# Designing an antibody Fv against the HlyB peptidase domain

The target is the peptidase C39 domain of Escherichia coli alpha-hemolysin translocation ATP-binding protein HlyB.

Target sequence: SCHKIDYGLYALEILAQYHNVSVNPEEIKHRFDTDGTGLGLTSWLLAAKSLELKVKQVKKTIDRLNFIFLPALVWREDGRHFILTKISKEVNRYLIFDLEQRNPRVLEQSEFEALYQGHIILI

Starting heavy (HC) and light (LC) chains, each numbered sequentially: VH: QVQLVQSGAEVKKPGASVKVSCKASGYTFTEYFMHWVRQAPGQGLEWMGRIYPKSGDTKYAPRLQDRVTMTRDTSTSTVYMELSSLRSEDTAVYYCARSDRPRGMDYWGQGTTVTVSS VL: DVVMTQSPLSLPVTLGQPASISCKSSQSDVVRLAFTNLHWFQQRPGQSPRRLIYKVDDRASGVPDRFSGSGSGTDFTLKISRVEAEDVGVYYCMQMFGGSATFGQGTRLEIK

This is the structural model for those sequences.
């Protein structure tokens, strides 16, 4: 369809609530998605900061991900972001929240490598 | 050192109001949520609500939302909890507790005993 | 309305033996289950509560390593590997999400 689902906005709603911050997604959309195409990276960061969330976009290779605080937002160029919630390094498994399916999923190493583009937002 | 120092014990009659204070020190007051939790004699902990001191934003437990008001004074680093239309079942120790967002209440005040009796 | 149910409510334990406390959430929402913040608190007699475990299994500063947390979804457990006399008190689980919190009813741990 011509209308894309804004997974960034959905992720912000989830992550704000995880950090115990009230969020009104329609207000966020009105303030930060003025052209209606969804939140880009800059607008997402500004929206998160307006909720008093302490966010930082970083580039990290996969082997550096076990040193970060989770959950964190894996940012994708095509807008199909997902939230990384846990890493089991001993079995090379990644627990994510799939924003499209609205469910947790366990990814094997190769699946995660295919989806991860090196950009992650720490919160 | 992080400290939360609460106001002293109160004795109230049914129908009155009580306002308990919690003065914070040792950290950046506006960067942490402050919760209020009460405990009736011999009973468990009951979450009453919380305030974000920077904005004044509040969220209250549904059972109490029509009787509780939380405010703050950023110039004195103090939060307040006011409970109106007091009943005997409001007799409890009232605690303030700081939270650093997802990690729960890491520092607690010493508690304030409120006794409601005729 | 989410209810946090602890069992047992009373837990007599012999010194040096392990103890286990269960906490179950009535939550059914998939997002809240995936992102719930579950914490454990200890309240010794006459004292304010103190945080033991946060985010299911992370031990708070100054908490002995005989305390551990585990669980996922709706089922969570606090374990004490070897109970000591100083562990007497009431233990509470607490779930947070969206700025709201709910405590379990508490488990009284006593030395028998």
């Amino acid at each position: 369809s011509c209308h894309k689902i804004d997974y960034g906005l959905y992720a912000l709603e989830i992550l704000a609530q995880y950090h115990n911050v009230s969020v009104n997604p329609e207000e966020i959309k009105h303030r930060f998605d003025t052209d209606g195409t969804g939140l880009g990276l800059t607008s997402w960061l500004l929206a998160a900061k307006s909720l008093e969330l302490k966010v930082k976009q970083v580039k990290k290779t996969i082997d550096r991900l076990n040193f970060i605080f989770l959950p964190a937002l894996v940012w994708r160029e095509d807008g199909r972001h997902f939230i990384l919630t846990k890493i089991s390094k001993e079995v090379n498994r990644y627990l994510i929240f799939d924003l499209e399916q609205r469910n947790p999923r366990v990814l094997e190493q190769s699946e995660f490598e295919a989806l991860y583009q090196g950009h992650i937002i720490l919160i | 050192q992080v400290q939360l120092v609460q106001s002293g014990a109160e004795v109230k009659k049914p129908g009155a109001s009580v306002k308990v204070s919690c003065k914070a020190s040792g950290y950046t007051f506006t960067e942490y949520f402050m919760h209020w939790v009460r405990q009736a004699p011999g009973q468990g902990l009951e979450w009453m609500g919380r305030i974000y001191p920077k904005s004044g934003d509040t969220k209250y437990a549904p059972r109490l939302q029509d009787r509780v008001t939380m405010t703050r004074d950023t110039s004195t680093s103090t939060v307040y909890m006011e409970l109106s239309s007091l009943r005997s079942e409001d007799t409890a120790v009232y605690y303030c507790a700081r939270s650093d967002r997802p990690r729960g209440m890491d520092y607690w005040g010493q508690g304030t005993t409120v006794t409601v009796s005729s | 309305d989410v209810v946090m149910t602890q069992s047992p409510l009373s837990l007599p334990v012999t010194l040096g033996q392990p103890a286990s406390i269960s906490c179950k959430s009535s939550q059914s929402d998939v997002v809240r289950l995936a992102f719930t913040n579950l914490h454990w608190f200890q309240q010794r007699p006459g004292q304010s509560p103190r945080r033991l475990i946060y985010k299911v299994d992370d031990r708070a500063s100054g908490v002995p390593d005989r305390f551990s947390g585990s669980g996922s979804g709706t089922d969570f457990t606090l374990k004490i590997s070897r109970v000591e006399a100083e562990d007497v008190g009431v233990y509470y689980c607490m779930q947070m999400f969206g700025g709201s919190a709910t405590f379990g009813q508490g488990t009284r741990l006593e030395i028998k």

All structures and binding effects here are computed, not measured.

## Round 1

Problem: What does LC F97→L do?

Solution: It brings a large predicted loss. Phenylalanine rests against target Q17 and Y18, whereas leucine keeps only Q17. This helix surface probably needs a broad aromatic ring.

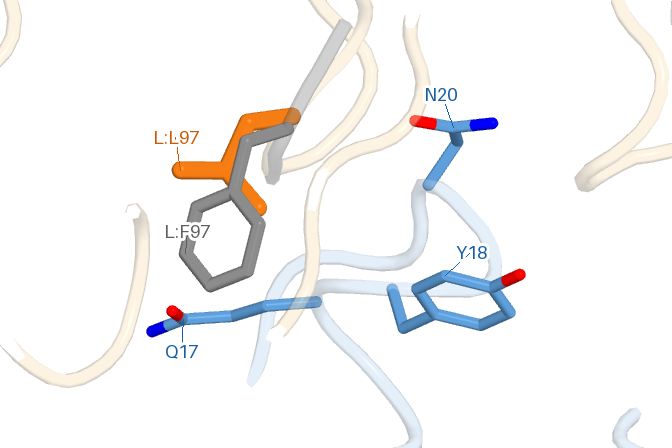
LC F97→L, with the old side chain gray, the new one orange, and target Q17, Y18 and N20 blue. In every panel, a dashed line is a polar contact in that particular model; a bond that most other predictions lack is treated as absent in the text.

## Round 2

Problem: How do LC M96→E, F97→R and G99→Q fare together?

Solution: They are predicted to be strongly deleterious. The original residues meet target Q17, Y18 and N20, but the variant cannot be placed reliably. Charges may suit this uncharged patch poorly.

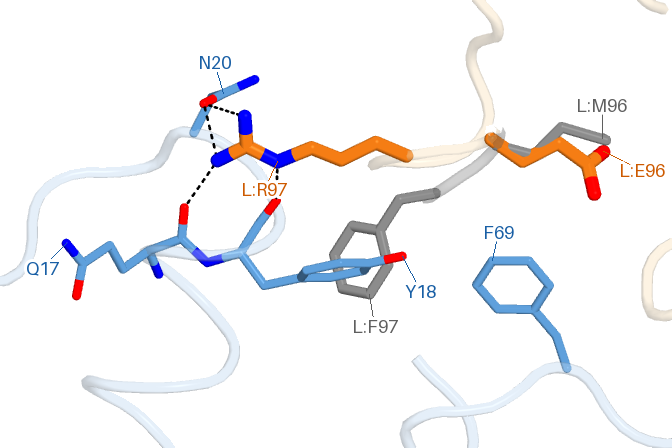
LC F97→R and M96→E with target Q17, Y18, N20 and F69, the old binder overlaid on the new pose.

## Round 3

Problem: What follows from HC R50→T with LC F97→Y and G99→H?

Solution: The modelled interaction gets weaker. LC Y97 keeps the ring contacts and hydrogen-bonds to the target Y18 backbone. However, HC position 50 and LC position 99 lose their bonds to target N20, and the binder shifts, which may outweigh that addition.

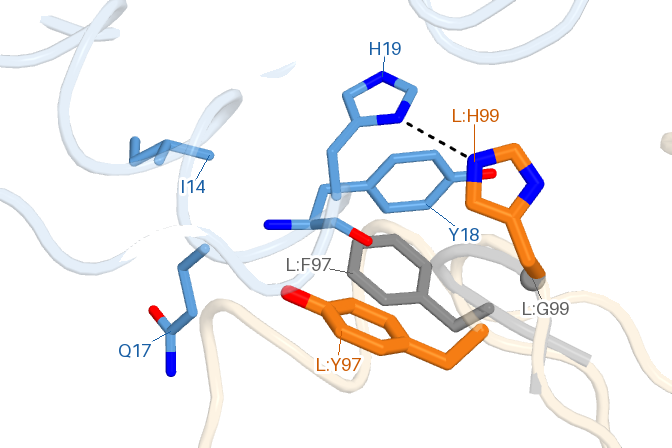
LC F97→Y and G99→H with target Q17, Y18 and H19, the old binder overlaid on the new pose.

## Round 4

Problem: What happens when HC F33→G accompanies LC F97→L?

Solution: The modelled interface deteriorates sharply, leaving no dependable pose. Rings that touched target N20, Q17 and Y18 are gone. The leucine is already costly alone, so the glycine's share is unclear.

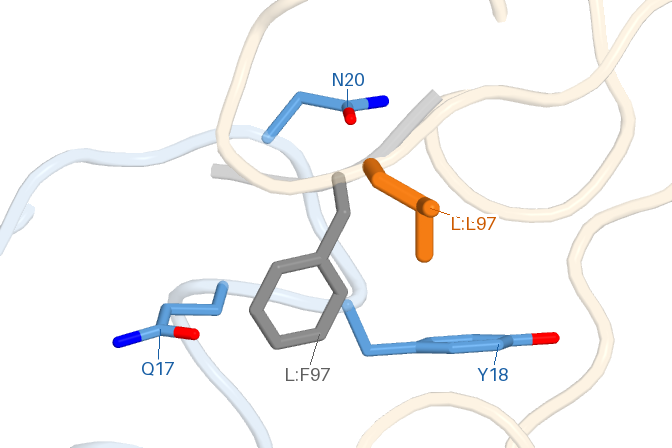
LC F97→L with target Q17, Y18 and N20.

## Round 5

Problem: What is the effect of HC K54→H with LC N37→W and M96→R?

Solution: The variant is predicted to bind far more weakly, and its placement is uncertain. Possible causes include removing the salt bridge to target E52 and crowding target Y18 and N20 with larger side chains.

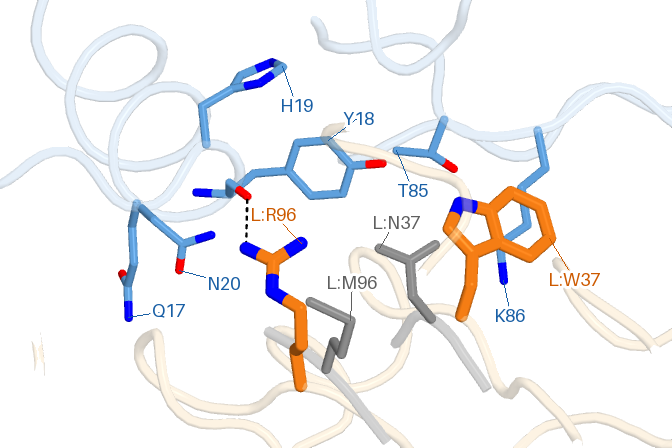
LC N37→W and M96→R with target Q17, Y18, H19 and N20, the old binder overlaid on the new pose.

## Round 6

Problem: How does the design respond to LC F35→G and G99→S?

Solution: The predicted loss is large, and no trustworthy pose emerges. LC F35 covered a mostly hydrophobic patch of target I14, Y18, P71, I83, T85 and F97. Glycine cannot fill that space, a plausible cause, though it is not tested alone.

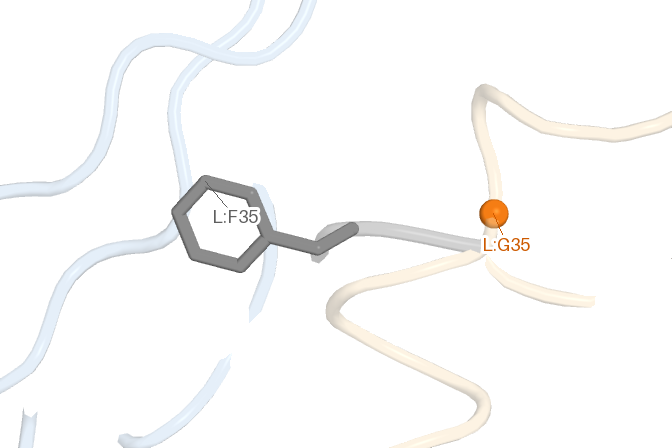
LC F35→G, with the old binder overlaid on the new pose.

## Round 7

Problem: What does HC Y52→H change?

Solution: It is predicted to be neutral and is not kept. Tyrosine leans on target E52 while histidine only grazes it, suggesting that this packing is dispensable.

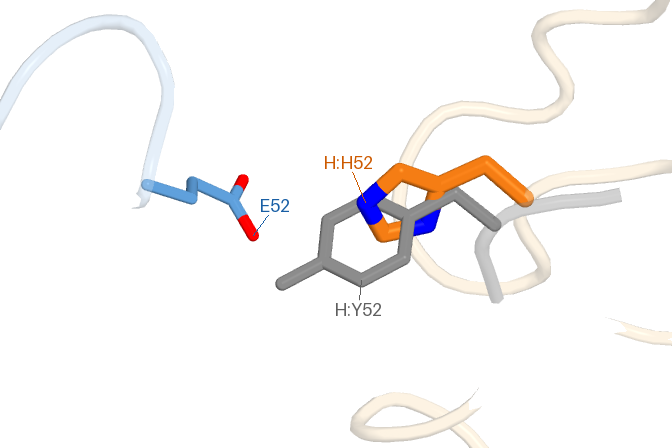
HC Y52→H beside target E52.

## Round 8

Problem: How does HC R103→S fare?

Solution: Predicted binding is about the same, so the start remains the running best. Arginine only brushes target F69, and serine makes no lasting contact, so there is apparently little to lose.

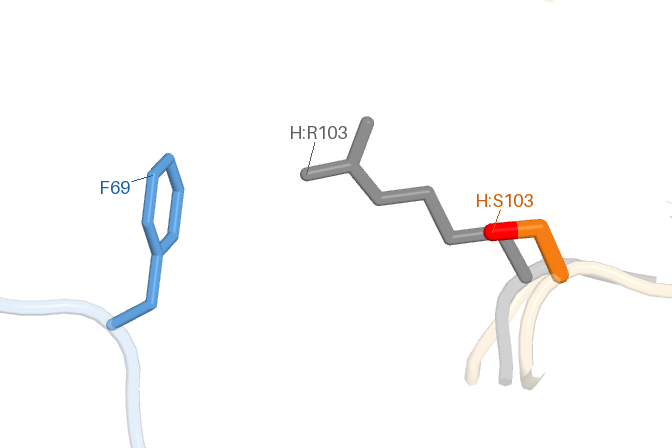
HC R103→S with target F69.

## Round 9

Problem: What follows from LC F97→W?

Solution: The variant is predicted to bind more tightly and becomes the running best. Tryptophan preserves the packing against target Q17 and Y18 and adds a hydrogen bond to Q17. Its broad ring and polar NH seem to suit a surface that is both aromatic and polar.

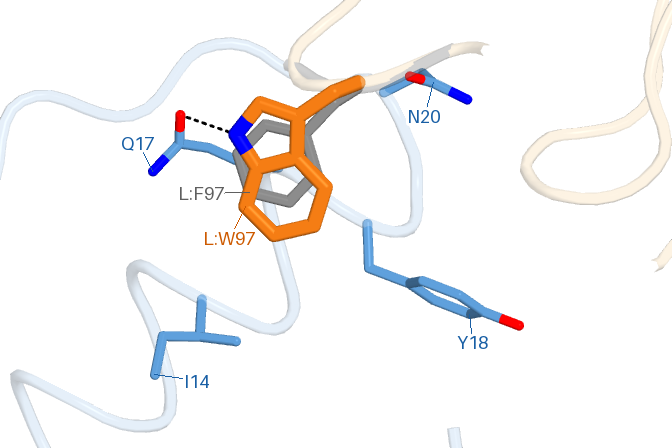
LC F97→W with target I14, Q17, Y18 and N20.

## Round 10

Problem: What do HC Y52→S and LC A34→F do together?

Solution: The modelled interface improves, and both mutations carry forward. Serine replaces packing against target E52 with a hydrogen bond. Where alanine reached only target F97, phenylalanine also spreads over strand residues T85, L95, I96 and P104. Either mutation could be responsible.

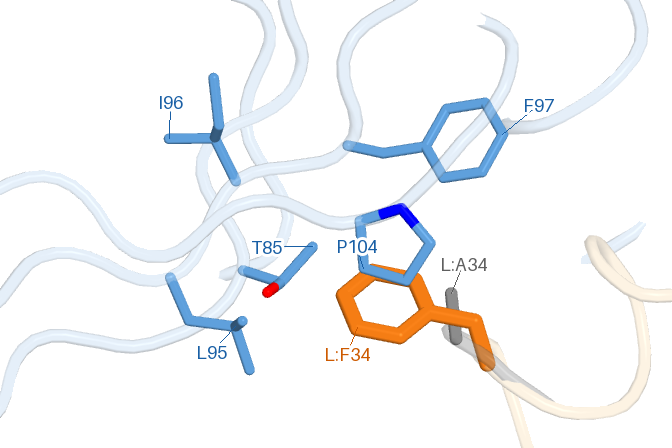
LC A34→F with target T85, L95, I96, F97 and P104.

## Round 11

Problem: What comes of LC V30→Y, N37→V and M96→Q?

Solution: A slight predicted gain makes this the running best. LC Y30 settles against target P104, which valine only skimmed. LC V37 still touches target Y18 but gives up the bond to its backbone, and LC Q96 stays against target N20. Their separate contributions are unresolved.

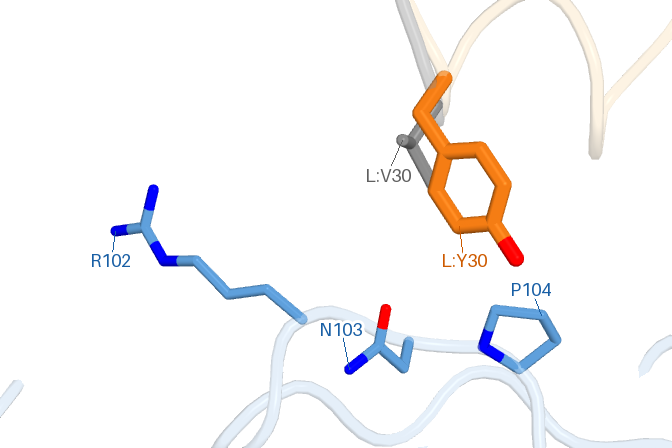
LC V30→Y with target R102, N103 and P104.

## Round 12

Problem: How do LC V31→S and F35→V compare with the running best?

Solution: They are predicted to be deleterious. Serine loses contact with target I14 and F97, and LC V35 retains only target Y18. LC F34 moves toward the vacated area, but the smaller residues probably leave the hydrophobic patch poorly covered.

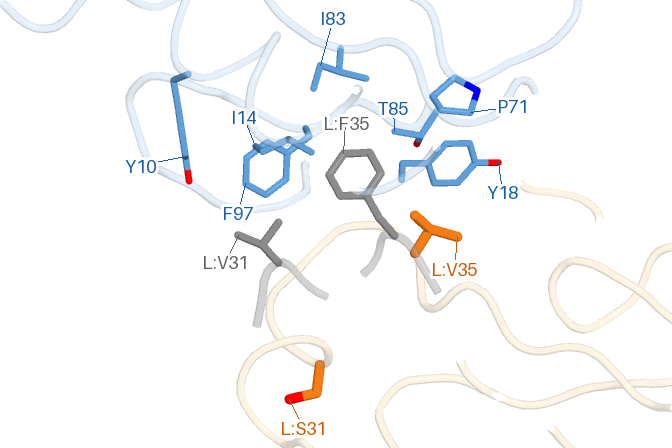
LC F35→V and V31→S with target I14, Y18, I83, T85 and F97.

## Round 13

Problem: What happens with HC F33→H and LC G99→S?

Solution: The modelled interaction holds steady, and neither is kept. Histidine trades packing against target V21 for a hydrogen bond to target E52, while LC position 99 switches its bonds from target N20 to S22. These exchanges may cancel out.

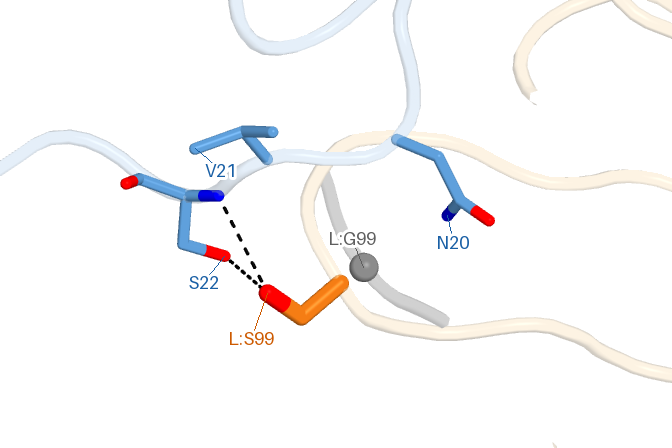
LC G99→S with target N20, V21 and S22.

## Round 14

Problem: What is the effect of LC V31→I, F35→K and W97→S?

Solution: The modelled interaction gets much weaker. The binder shifts, LC positions 31 and 35 leave the hydrophobic patch, and serine loses tryptophan's hold on target Q17 and Y18. The cost of burying lysine and the missing rings probably contribute.

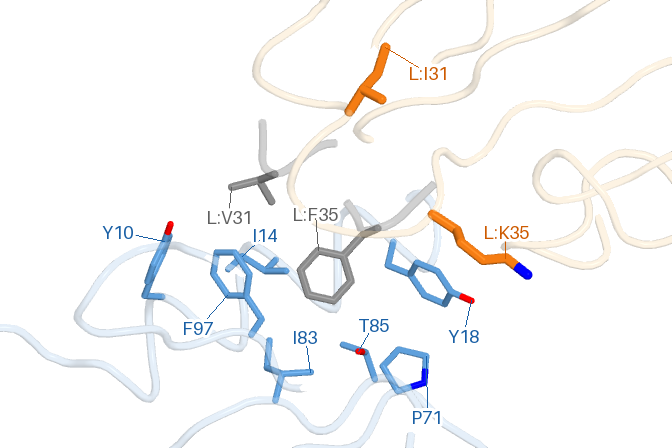
LC F35→K and V31→I with target I14, Y18, I83, T85 and F97.

## Round 15

Problem: What does LC F34→A do alone?

Solution: It is predicted to be neutral, and phenylalanine stays. Alanine keeps target F97 but gives up T85, L95 and P104, so that extra packing seems unnecessary here. This hints that HC S52 matters in round 10, although the surrounding sequence has since changed.

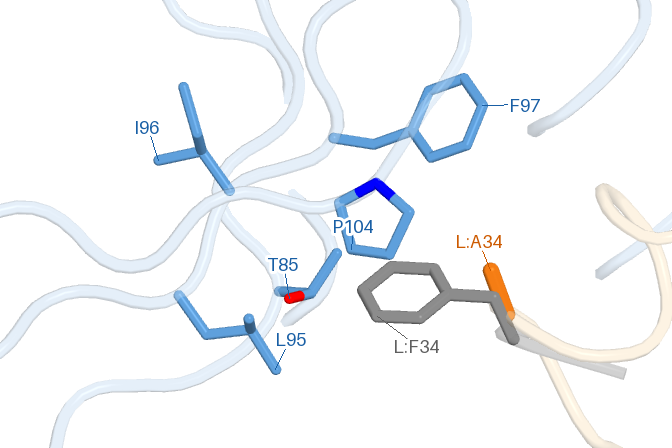
LC F34→A with target T85, L95, I96, F97 and P104.

## Round 16

Problem: How does LC S100→T fare?

Solution: Predicted binding is essentially unchanged, and serine stays. Both residues bond to target N20 through their own backbone, which likely makes the added methyl group unimportant.

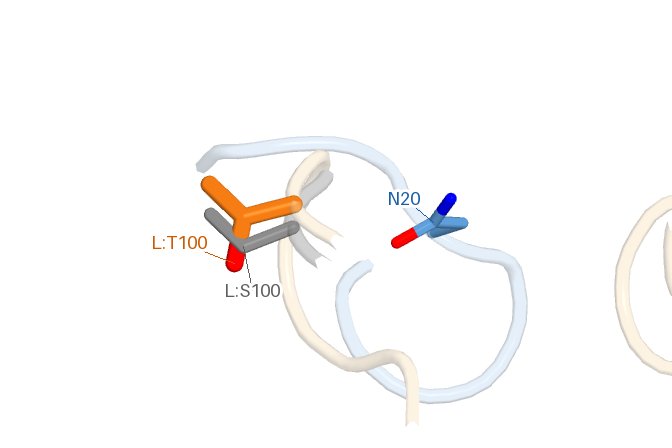
LC S100→T beside target N20.

## Round 17

Problem: What follows from HC E31→D with LC F35→L and W97→F?

Solution: The result is a large predicted loss. Aspartate preserves the salt bridge to target K54. Leucine, however, keeps only target I14 and T85, and LC F97 merely grazes target Q17 and N20. Both LC positions let go of target Y18, which may explain the drop.

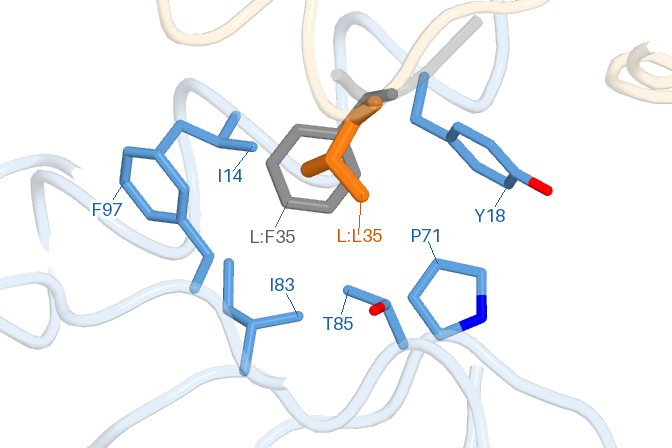
LC F35→L with target I14, Y18, I83, T85 and F97.

## Round 18

Problem: What do HC R50→Q and LC W97→Y do together?

Solution: The pair is predicted to be neutral and is not adopted. Glutamine maintains the bond to the target N20 backbone. Tyrosine lacks the bond to target Q17 but still lies against Q17 and Y18, apparently enough in this combination.

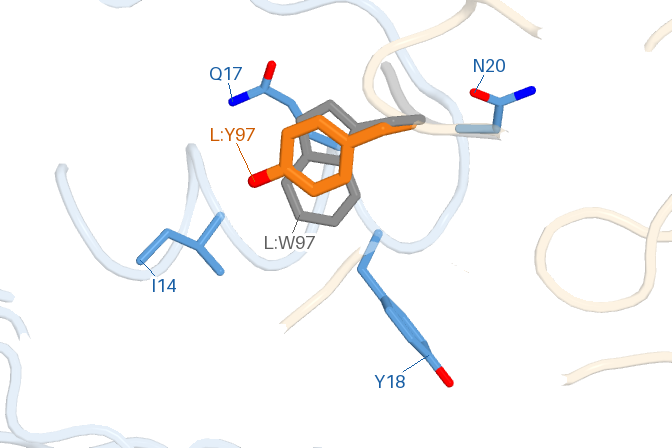
LC W97→Y with target I14, Q17, Y18 and N20.

## Round 19

Problem: What comes of LC F35→L with LC T36→I?

Solution: The modelled interface is about as good, and the running best stands. Leucine loses target I14, I83 and F97 but touches Y18, P71 and T85, while isoleucine adds a faint contact with Y18. Leucine thus seems tolerable in some settings, perhaps when target Y18 stays covered.

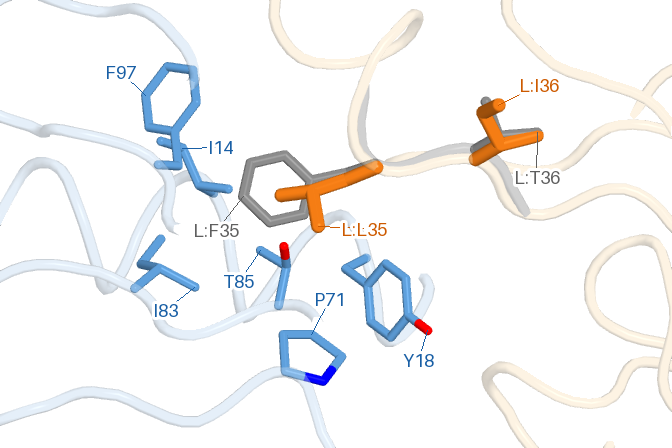
LC F35→L and T36→I with target I14, Y18, P71, I83, T85 and F97.

## What the target wants from a binder

The overall best is the round 11 design, predicted to bind far more tightly than the start. It carries HC Y52→S and LC V30→Y, A34→F, N37→V, M96→Q and F97→W.

Final sequences: VH: QVQLVQSGAEVKKPGASVKVSCKASGYTFTEYFMHWVRQAPGQGLEWMGRISPKSGDTKYAPRLQDRVTMTRDTSTSTVYMELSSLRSEDTAVYYCARSDRPRGMDYWGQGTTVTVSS VL: DVVMTQSPLSLPVTLGQPASISCKSSQSDYVRLFFTVLHWFQQRPGQSPRRLIYKVDDRASGVPDRFSGSGSGTDFTLKISRVEAEDVGVYYCMQQWGGSATFGQGTRLEIK

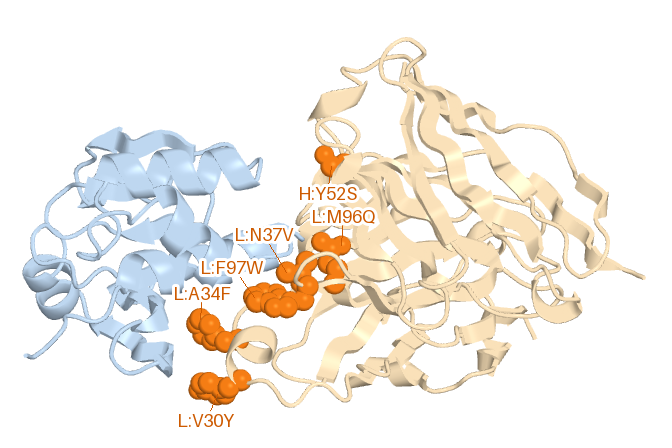
The final complex, with the target pale blue, the binder pale orange and side chains that differ from the start as orange spheres.

The predictions favor two LC anchors. Position 97 prefers an aromatic ring against target Q17 and Y18: tryptophan gives the only gain traced to a single mutation, and tyrosine matches it alongside HC Q50. Position 35 prefers a large hydrophobic residue such as phenylalanine, covering target I14, Y18, I83, T85 and F97 with help from LC V31.

Around these anchors, the predictions favor polar partners for the target loops. HC R50 and the backbone of LC positions 98 to 100 bond to target N20, while HC S52, S55 and R101 engage target E52. HC position 103 and LC positions 34 and 100 tolerate the substitutions tried.

The predictions argue against leucine at LC position 97. With less certainty, because the mutations come in groups, they also disfavor small or charged residues at either anchor, bulk at LC position 37 and charge at LC position 96.